# Fitting a minibinder to the strands of a DUF943 protein

The target is a DUF943 family protein from Enterobacterales, possibly a single domain of it: MKTNLKATLIVLSLFFLTSASYVSWLDSTPVKIIAVHQEENFSEVLVRYFPITDTGKIKWWAKNKELLKNKYTIPSPGSNGNFYINFWDFGEGYKEQGKYDRRCFADMMPLKNCIDKNAVFSVENGRDGSILFTVYDGTYHMESGGEVKKLKTNQINLF

The starting design is a helical minibinder of 83 residues: DKLLLAYAAVKRKLFREGSFEAHEIFKIFGGLYKNPELTKESVEELIEKVDKVINASTKPEQAEKKENFKEIKKELEKAKKLV

Co-folded model of the target and the binder:
């Protein structure tokens, strides 16, 4: 009985350690920026190996915002100061629209100017120097002082 | 801040769309959140844009999109009553 419990705990521990190591490895892979498509104050950034955790995504942006600014002119704010940066996993690369609801880019020659809609991250300004981060299952708000909090609702409720 | 939460929810439902209509909604609704002057005219403009997307979303692969936009419209109609 004791031996069965110890063996069970060892197996569970190895499973969790292996799983945690795999996630950490995926998040540490260098991000590759394939292309940037600029449309007004919307920057559409095509990437590979983007971090899979929310923390990884926000940390990547924090570490790389100077690179984005200097190399790609991102953000590109509009006249009102608002900007939108959308990150898309490049996936299988550029495709034709076909019969699918794909994201196509007007700055490319048709027909292979579209991607599958695999959005992974979004960054935009909020009020008073704050930043909003959008991920698949939530939104984070970063105050101008750098404090980041996850917003608590996924439902639209104006009342 | 209810306007922040509502905008964040709309952004989350639409951030995978990448369409002209979604970008227009982000500009208008995001603008309302970022500039706190909410007007009846601004809300009516959003409702009109959302309706156009709903009516154009006739293909089976657009069913999730259509349902998301219907939910957004429902909340915008509520917001319109507040202004």
């Amino acid at each position: 009985m004791k031996t069965n419990l110890k063996a069970t705990l060892i197996v569970l521990s190895l499973f969790f350690l292996t799983s945690a190591s795999y996630v950490s490895w995926l998040d540490s892979t260098p991000v590759k920026i394939i292309a940037v498509h600029q449309e007004e104050n919307f920057s559409e950034v095509l990437v590979r190996y983007f971090p899979i955790t929310d923390t990884g995504k926000i940390k990547w942006w924090a570490k790389n915002k100077e690179l984005l600014k200097n190399k790609y002119t991102i953000p590109s704010p509009g006249s009102n100061g608002n900007f939108y940066i959308n990150f898309w996993d490049f996936g299988e690369g550029y495709k034709e629209q076909g019969k699918y609801d794909r994201r196509c880019f007007a700055d490319m020659m048709p027909l292979k100017n579209c991607i599958d809609k695999n959005a992974v991250f979004s960054v935009e300004n909020g009020r008073d120097g704050s930043i909003l981060f959008t991920v698949y299952d939530g939104t984070y708000h970063m105050e101008s002082g750098g404090e980041v909090k996850k917003l608590k609702t996924n439902q639209i409720n104006l009342f | 801040d209810k306007l922040l939460l509502a905008y964040a929810a709309v952004k989350r439902k639409l951030f995978r769309e990448g369409s002209f209509e979604a970008h227009e909604i982000f500009k208008i609704f995001g603008g309302l959140y970022k500039n706190p002057e909410l007007t009846k005219e601004s809300v009516e403009e959003l409702i009109e844009k959302v309706d156009k997307v709903i009516n154009a979303s006739t293909k089976p692969e657009q069913a999730e999109k259509k349902e998301n936009f219907k939910e957004i419209k429902k909340e915008l109609e509520k917001a319109k009553k507040l202004v």

The site is mostly a surface of β-strands. The binder's helix 1 lies across target residues A119 to E124 and L132 to T139, with its beginning near L151. Helix 2 runs from the target's F42 past Y84 toward R127. Every structure here is a prediction, and every change in binding is a computational model's judgment of that prediction rather than a measurement.

Each trial makes one or more substitutions in the current lead, the best design up to that point.

## Helix 1 and the N-terminus

Trial 1 makes D1Y at the binder's N-terminus, where the aspartate forms a salt bridge with the target's R127. The variant outperforms the starting design in silico and becomes the current lead. The tyrosine only grazes the target's L151 and K152, but further along, the binder's F15 adds packing against S122 and its R16 hydrogen-bonds to the backbone of Y136. Some packing on the target's C-terminal tail is lost. The salt bridge is evidently dispensable, and the gain may come from how helix 1 settles.

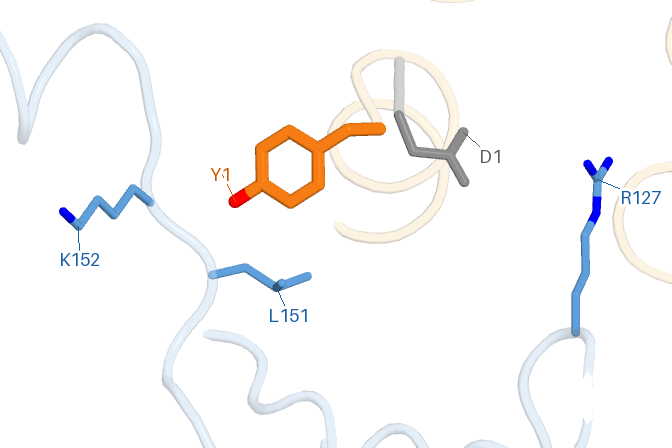
D1Y near the target's R127, L151 and K152, with the old side chain in gray, the new one in orange and target residues in blue. Only one of the repeated predictions is pictured each time, with dashes for its possible hydrogen bonds; the text follows the consensus of the predictions, so the two can differ.

Trial 2 makes F15P in helix 1, where the phenylalanine rests on the target's A119, V120, F121, S122, T134 and V135. This design underperforms the current lead in silico by a wide margin. Proline merely brushes the target's W88, and the binder's R16 loses its hold on Y136. Two costs probably add up: a broad nonpolar contact disappears, and proline, which has no backbone NH to donate, tends to disrupt a helix.

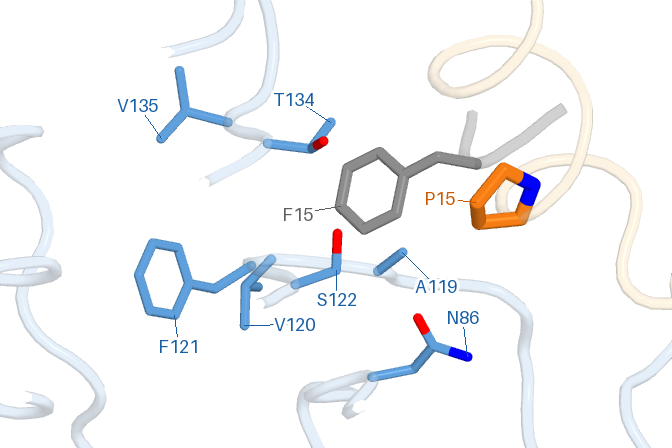
F15P beside the target's A119 to S122, T134 and V135.

Trial 3 makes Y7H, replacing a helix 1 tyrosine that hydrogen-bonds to the target's E124 and packs against both E124 and L132. In silico, the variant underperforms. Histidine keeps the hydrogen bond but loses the packing, which suggests that a smaller, more polar ring covers this patch less well.

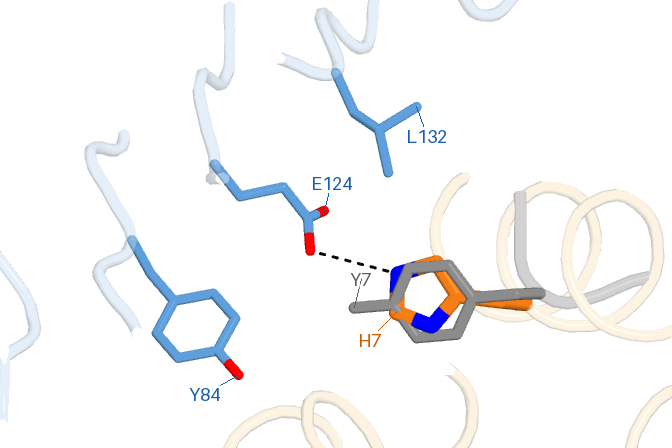
Y7H with the target's Y84, E124 and L132.

## The end of helix 2 and outlying positions

Trial 4 combines Y33L and E61Y. In helix 2, Y33 packs against the target's R127 and makes a backbone hydrogen bond to it, while E61, in a binder loop, is only just in reach of the target's K99. The pair underperforms badly in silico. L33 has little contact with R127, although Y61 now packs on K99 and Y100. An aromatic ring makes a good partner for arginine's flat, charged tip, so losing it is a plausible cause, but the two substitutions cannot be separated.

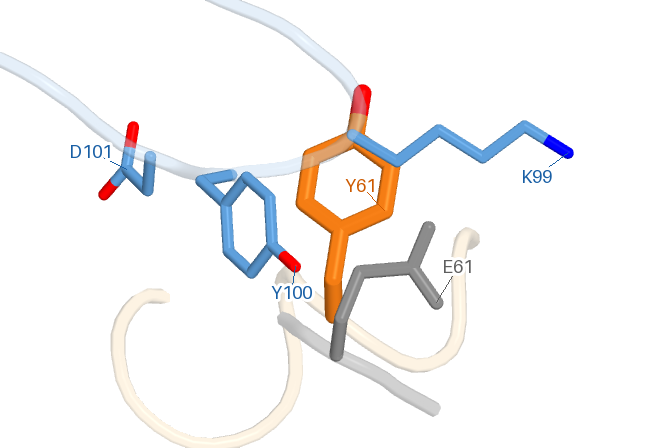
E61Y next to the target's K99, Y100 and D101.

Trial 5 makes K34Q in helix 2. The lysine forms a salt bridge with the target's E124, lies against N82, Y84 and N125, and hydrogen-bonds to the side chain and backbone of N125. The result falls far short of the current lead in silico. Glutamine keeps the N82 contact and the bond to the N125 backbone, and adds a backbone bond to R127, but the salt bridge and the other packing go. The binder's Y33 also lets go of R127. A shorter, neutral side chain probably cannot replace lysine's combination of reach and charge.

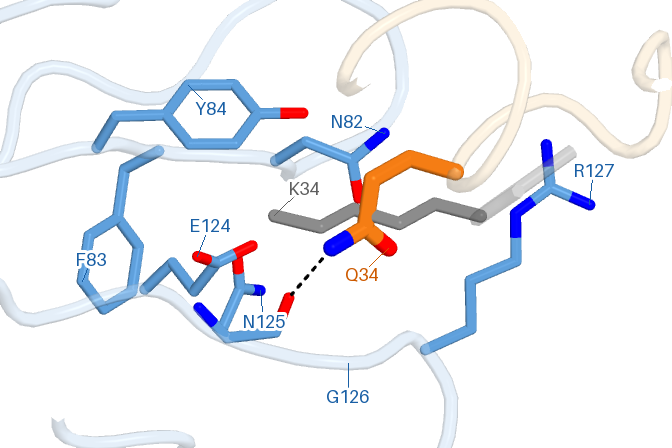
K34Q among the target's N82, Y84, E124, N125 and R127.

Trial 6 makes P36G in the loop after helix 2, where the proline lightly touches the target's R127. The glycine variant outperforms in silico and takes over as the current lead, now carrying D1Y and P36G. G36 has no lasting contact with the target, and the binder's K34 loses one hydrogen bond to N125. The gains lie further up helix 2, where H23 hydrogen-bonds to the target's E39 and K27 forms a salt bridge with it, though the binder's E24 also nears that acid. A more flexible loop may let the helix sit more favorably.

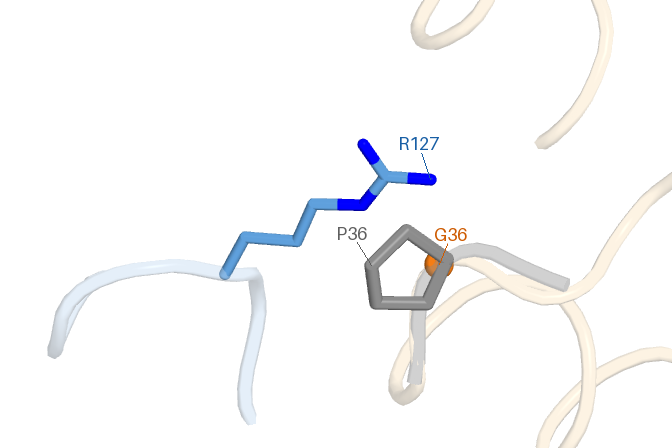
P36G near the target's R127.

Trial 7 makes K80E in helix 4, at a position with no sustained target contact. In silico, the variant performs about as well as the current lead, which stays in place. The glutamate makes no lasting contact either, which likely explains why a charge reversal matters so little.

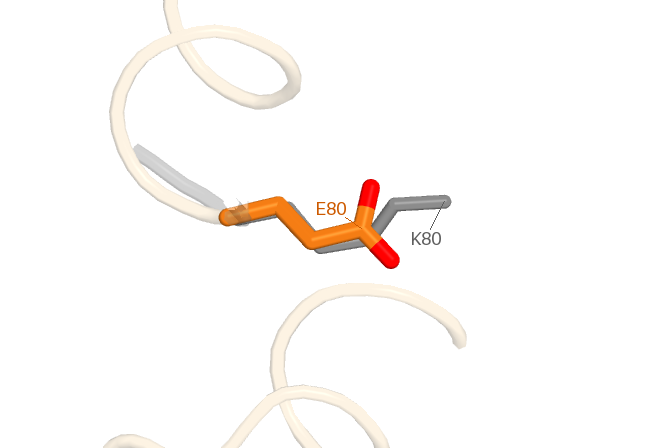
K80E, with no target residue close enough to be drawn.

## Around the target's E124, F42 and D101

Trial 8 makes Y7F, removing the hydroxyl from the tyrosine that packs on the target's E124 and L132 and hydrogen-bonds to E124. The design draws roughly level in silico and is not carried forward. Phenylalanine keeps the packing without the hydrogen bond, while the binder's K34 picks up bonds to N125 and the backbone of F83. Histidine made the opposite trade and lost ground, so ring packing appears to matter more here than the hydrogen bond.

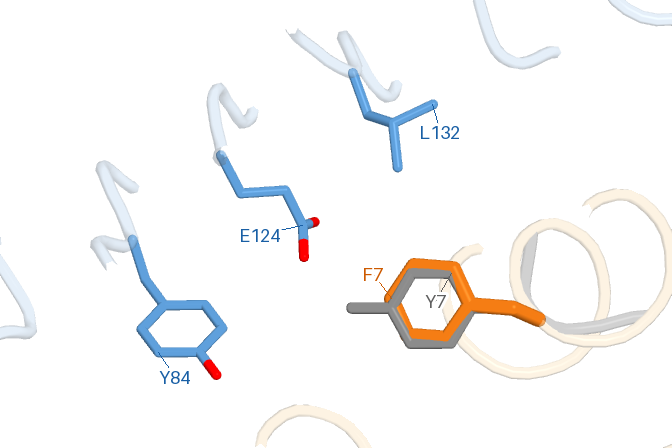
Y7F with the target's Y84, E124 and L132.

Trial 9 pairs H23F with K27R in helix 2. Both original residues pack on the target's F42 and engage E39, H23 through a hydrogen bond and K27 through a salt bridge, and H23 also touches R103. Together the substitutions underperform heavily in silico. The new side chains still reach F42, but the links to E39 and R103 are gone, even though arginine preserves the positive charge. Those lost contacts are a likely cause, with neither substitution singled out.

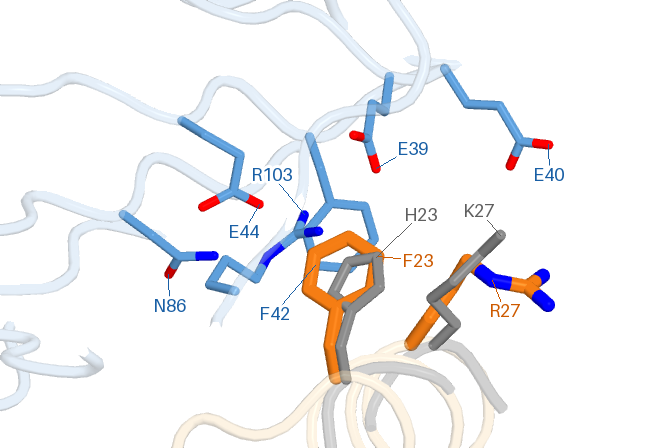
H23F and K27R facing the target's E39, F42 and R103.

Trial 10 combines A8L and K34H. The small A8 in helix 1 sits against the target's T139, while K34 has its salt bridge to E124 and contacts with N82, Y84 and N125. In silico, this variant underperforms by a long way. H34 hydrogen-bonds to Y84 and E124 but, like the glutamine before it, forms no salt bridge. L8 still touches T139, yet the binder's L4 and Y7 come off L132, and L4 also leaves L151. Either the lost charge or the added bulk could be responsible.

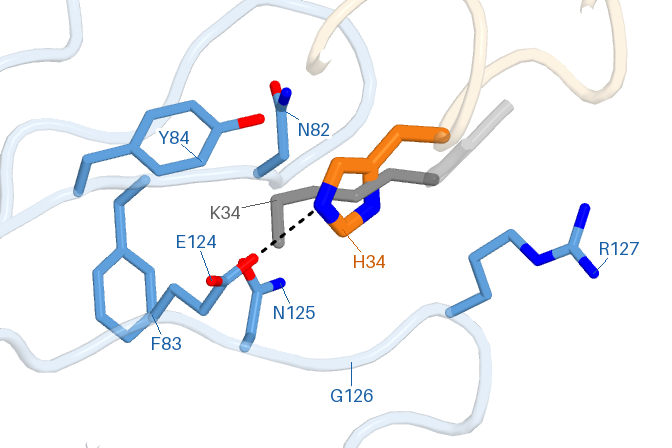
K34H among the target's N82, Y84, E124, G126 and R127.

Trial 11 joins A8L, again replacing the alanine against the target's T139, with Y33R, replacing the ring on R127. Here the design greatly underperforms in silico. R33 puts a positive charge beside the positive R127. L8 stays on T139, but the binder's L4 again loses L132 and L151, and L5 loses L151 too. The repeated pattern hints that leucine props helix 1 away from the target, although A8L is never tested alone.

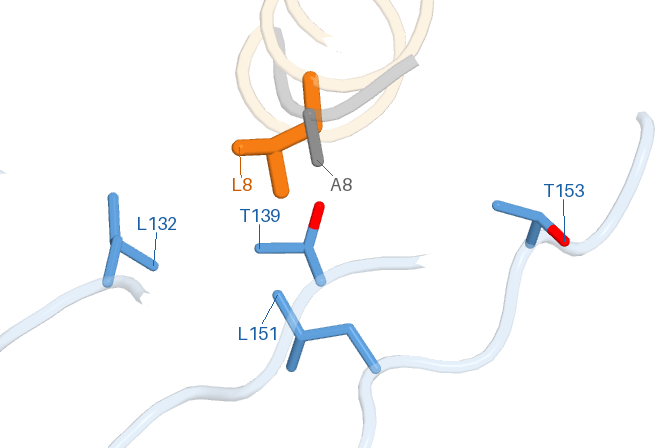
A8L with the target's L132, T139, L151 and T153.

Trial 12 makes E21Y in helix 2, where the glutamate lies near the target's D101, another negative charge. The substitution underperforms in silico. Tyrosine removes the apparent repulsion but finds no stable contact of its own. The contacts do not explain the loss.

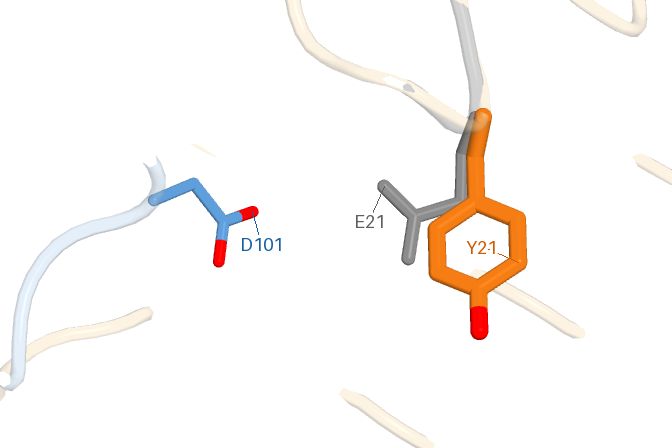
E21Y near the target's D101.

## The patch around the target's L151

Trial 13 makes L5K, replacing a helix 1 leucine that packs against the target's L151. It neither outperforms nor underperforms appreciably in silico, and the current lead is kept. The lysine hydrogen-bonds to N154 and the backbone of K152, while the binder's Y1 packs on L151. The new contacts seem to make up for the lost one.

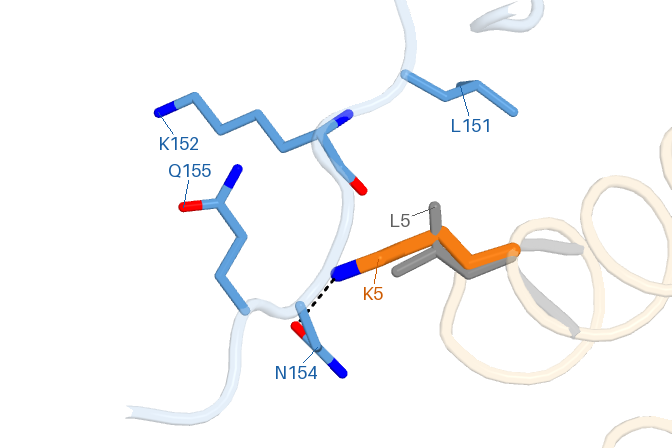
L5K beside the target's L151, K152, N154 and Q155.

Trial 14 combines L4K and Y33I. L4 lies on the target's L132 and L151, and Y33 on R127. The combination underperforms the current lead in silico. K4 trades the two leucines for packing and a hydrogen bond with H141, and I33 scarcely reaches R127. The binder's G31 and K34 also lose contacts with Y84. Both substitutions give up packing, so either may contribute.

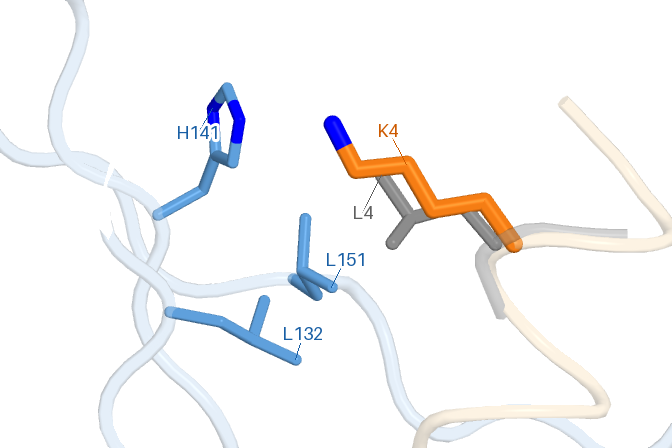
L4K with the target's L132, H141 and L151.

Trial 15 pairs Y1I with L5H. Y1 only skims the target's L151 and K152, while L5 packs on L151. This design outperforms in silico and becomes the current lead. I1 makes no persistent contact, H5 keeps the packing on L151, and the binder's L4 extends its contact to H141, while R12 loses T134 and Y136. The broader contact of L4 may help, but the credit cannot be assigned to either substitution.

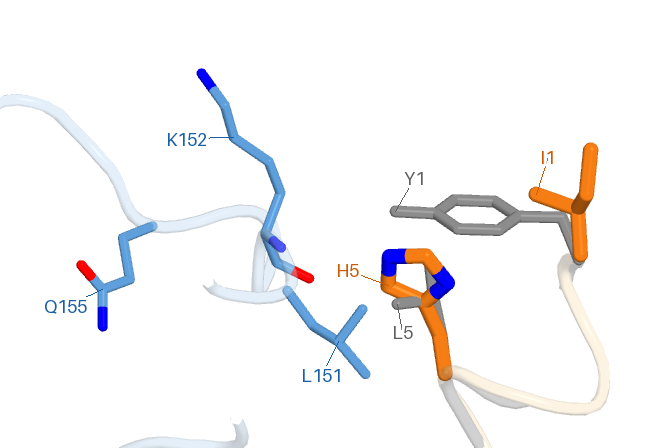
L5H and Y1I near the target's L151, K152 and Q155.

## What this target wants from a binder

The best design overall carries D1I, L5H and P36G. It far outperforms the starting design in silico, with a confidently predicted interface. Its sequence is: IKLLHAYAAVKRKLFREGSFEAHEIFKIFGGLYKNGELTKESVEELIEKVDKVINASTKPEQAEKKENFKEIKKELEKAKKLV

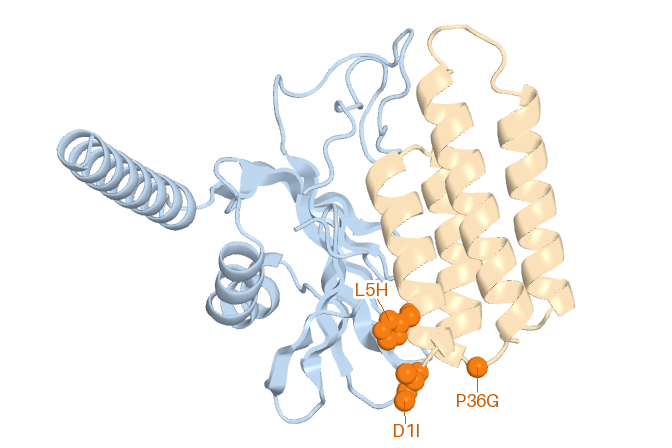
The final complex, with the target in pale blue, the binder in pale orange and the side chains that differ from the start as orange spheres.

On the binder's helix 1, the predictions favor phenylalanine at 15, spread over the target's A119 to S122, T134 and V135, and tyrosine or phenylalanine at 7, against L132 and E124. Leucine at 4 and a small residue at 8 also look worth keeping, though they were changed only in combinations. K11, never varied, supplies a salt bridge to E124.

On helix 2, the predictions favor lysine at 34, also paired with the target's E124. With less certainty, they support tyrosine at 33 against R127, and H23 and K27 engaging E39 while covering F42. Glycine is preferred to proline at 36, and positions 1, 5 and 80 leave room for variety.

The predictions argue against proline at 15, histidine at 7, a neutral residue at 34 and probably a positive charge facing the target's R127. They also caution against editing by charge alone: the binder fares better without its D1 salt bridge, and worse when tyrosine replaces the seemingly repulsive E21.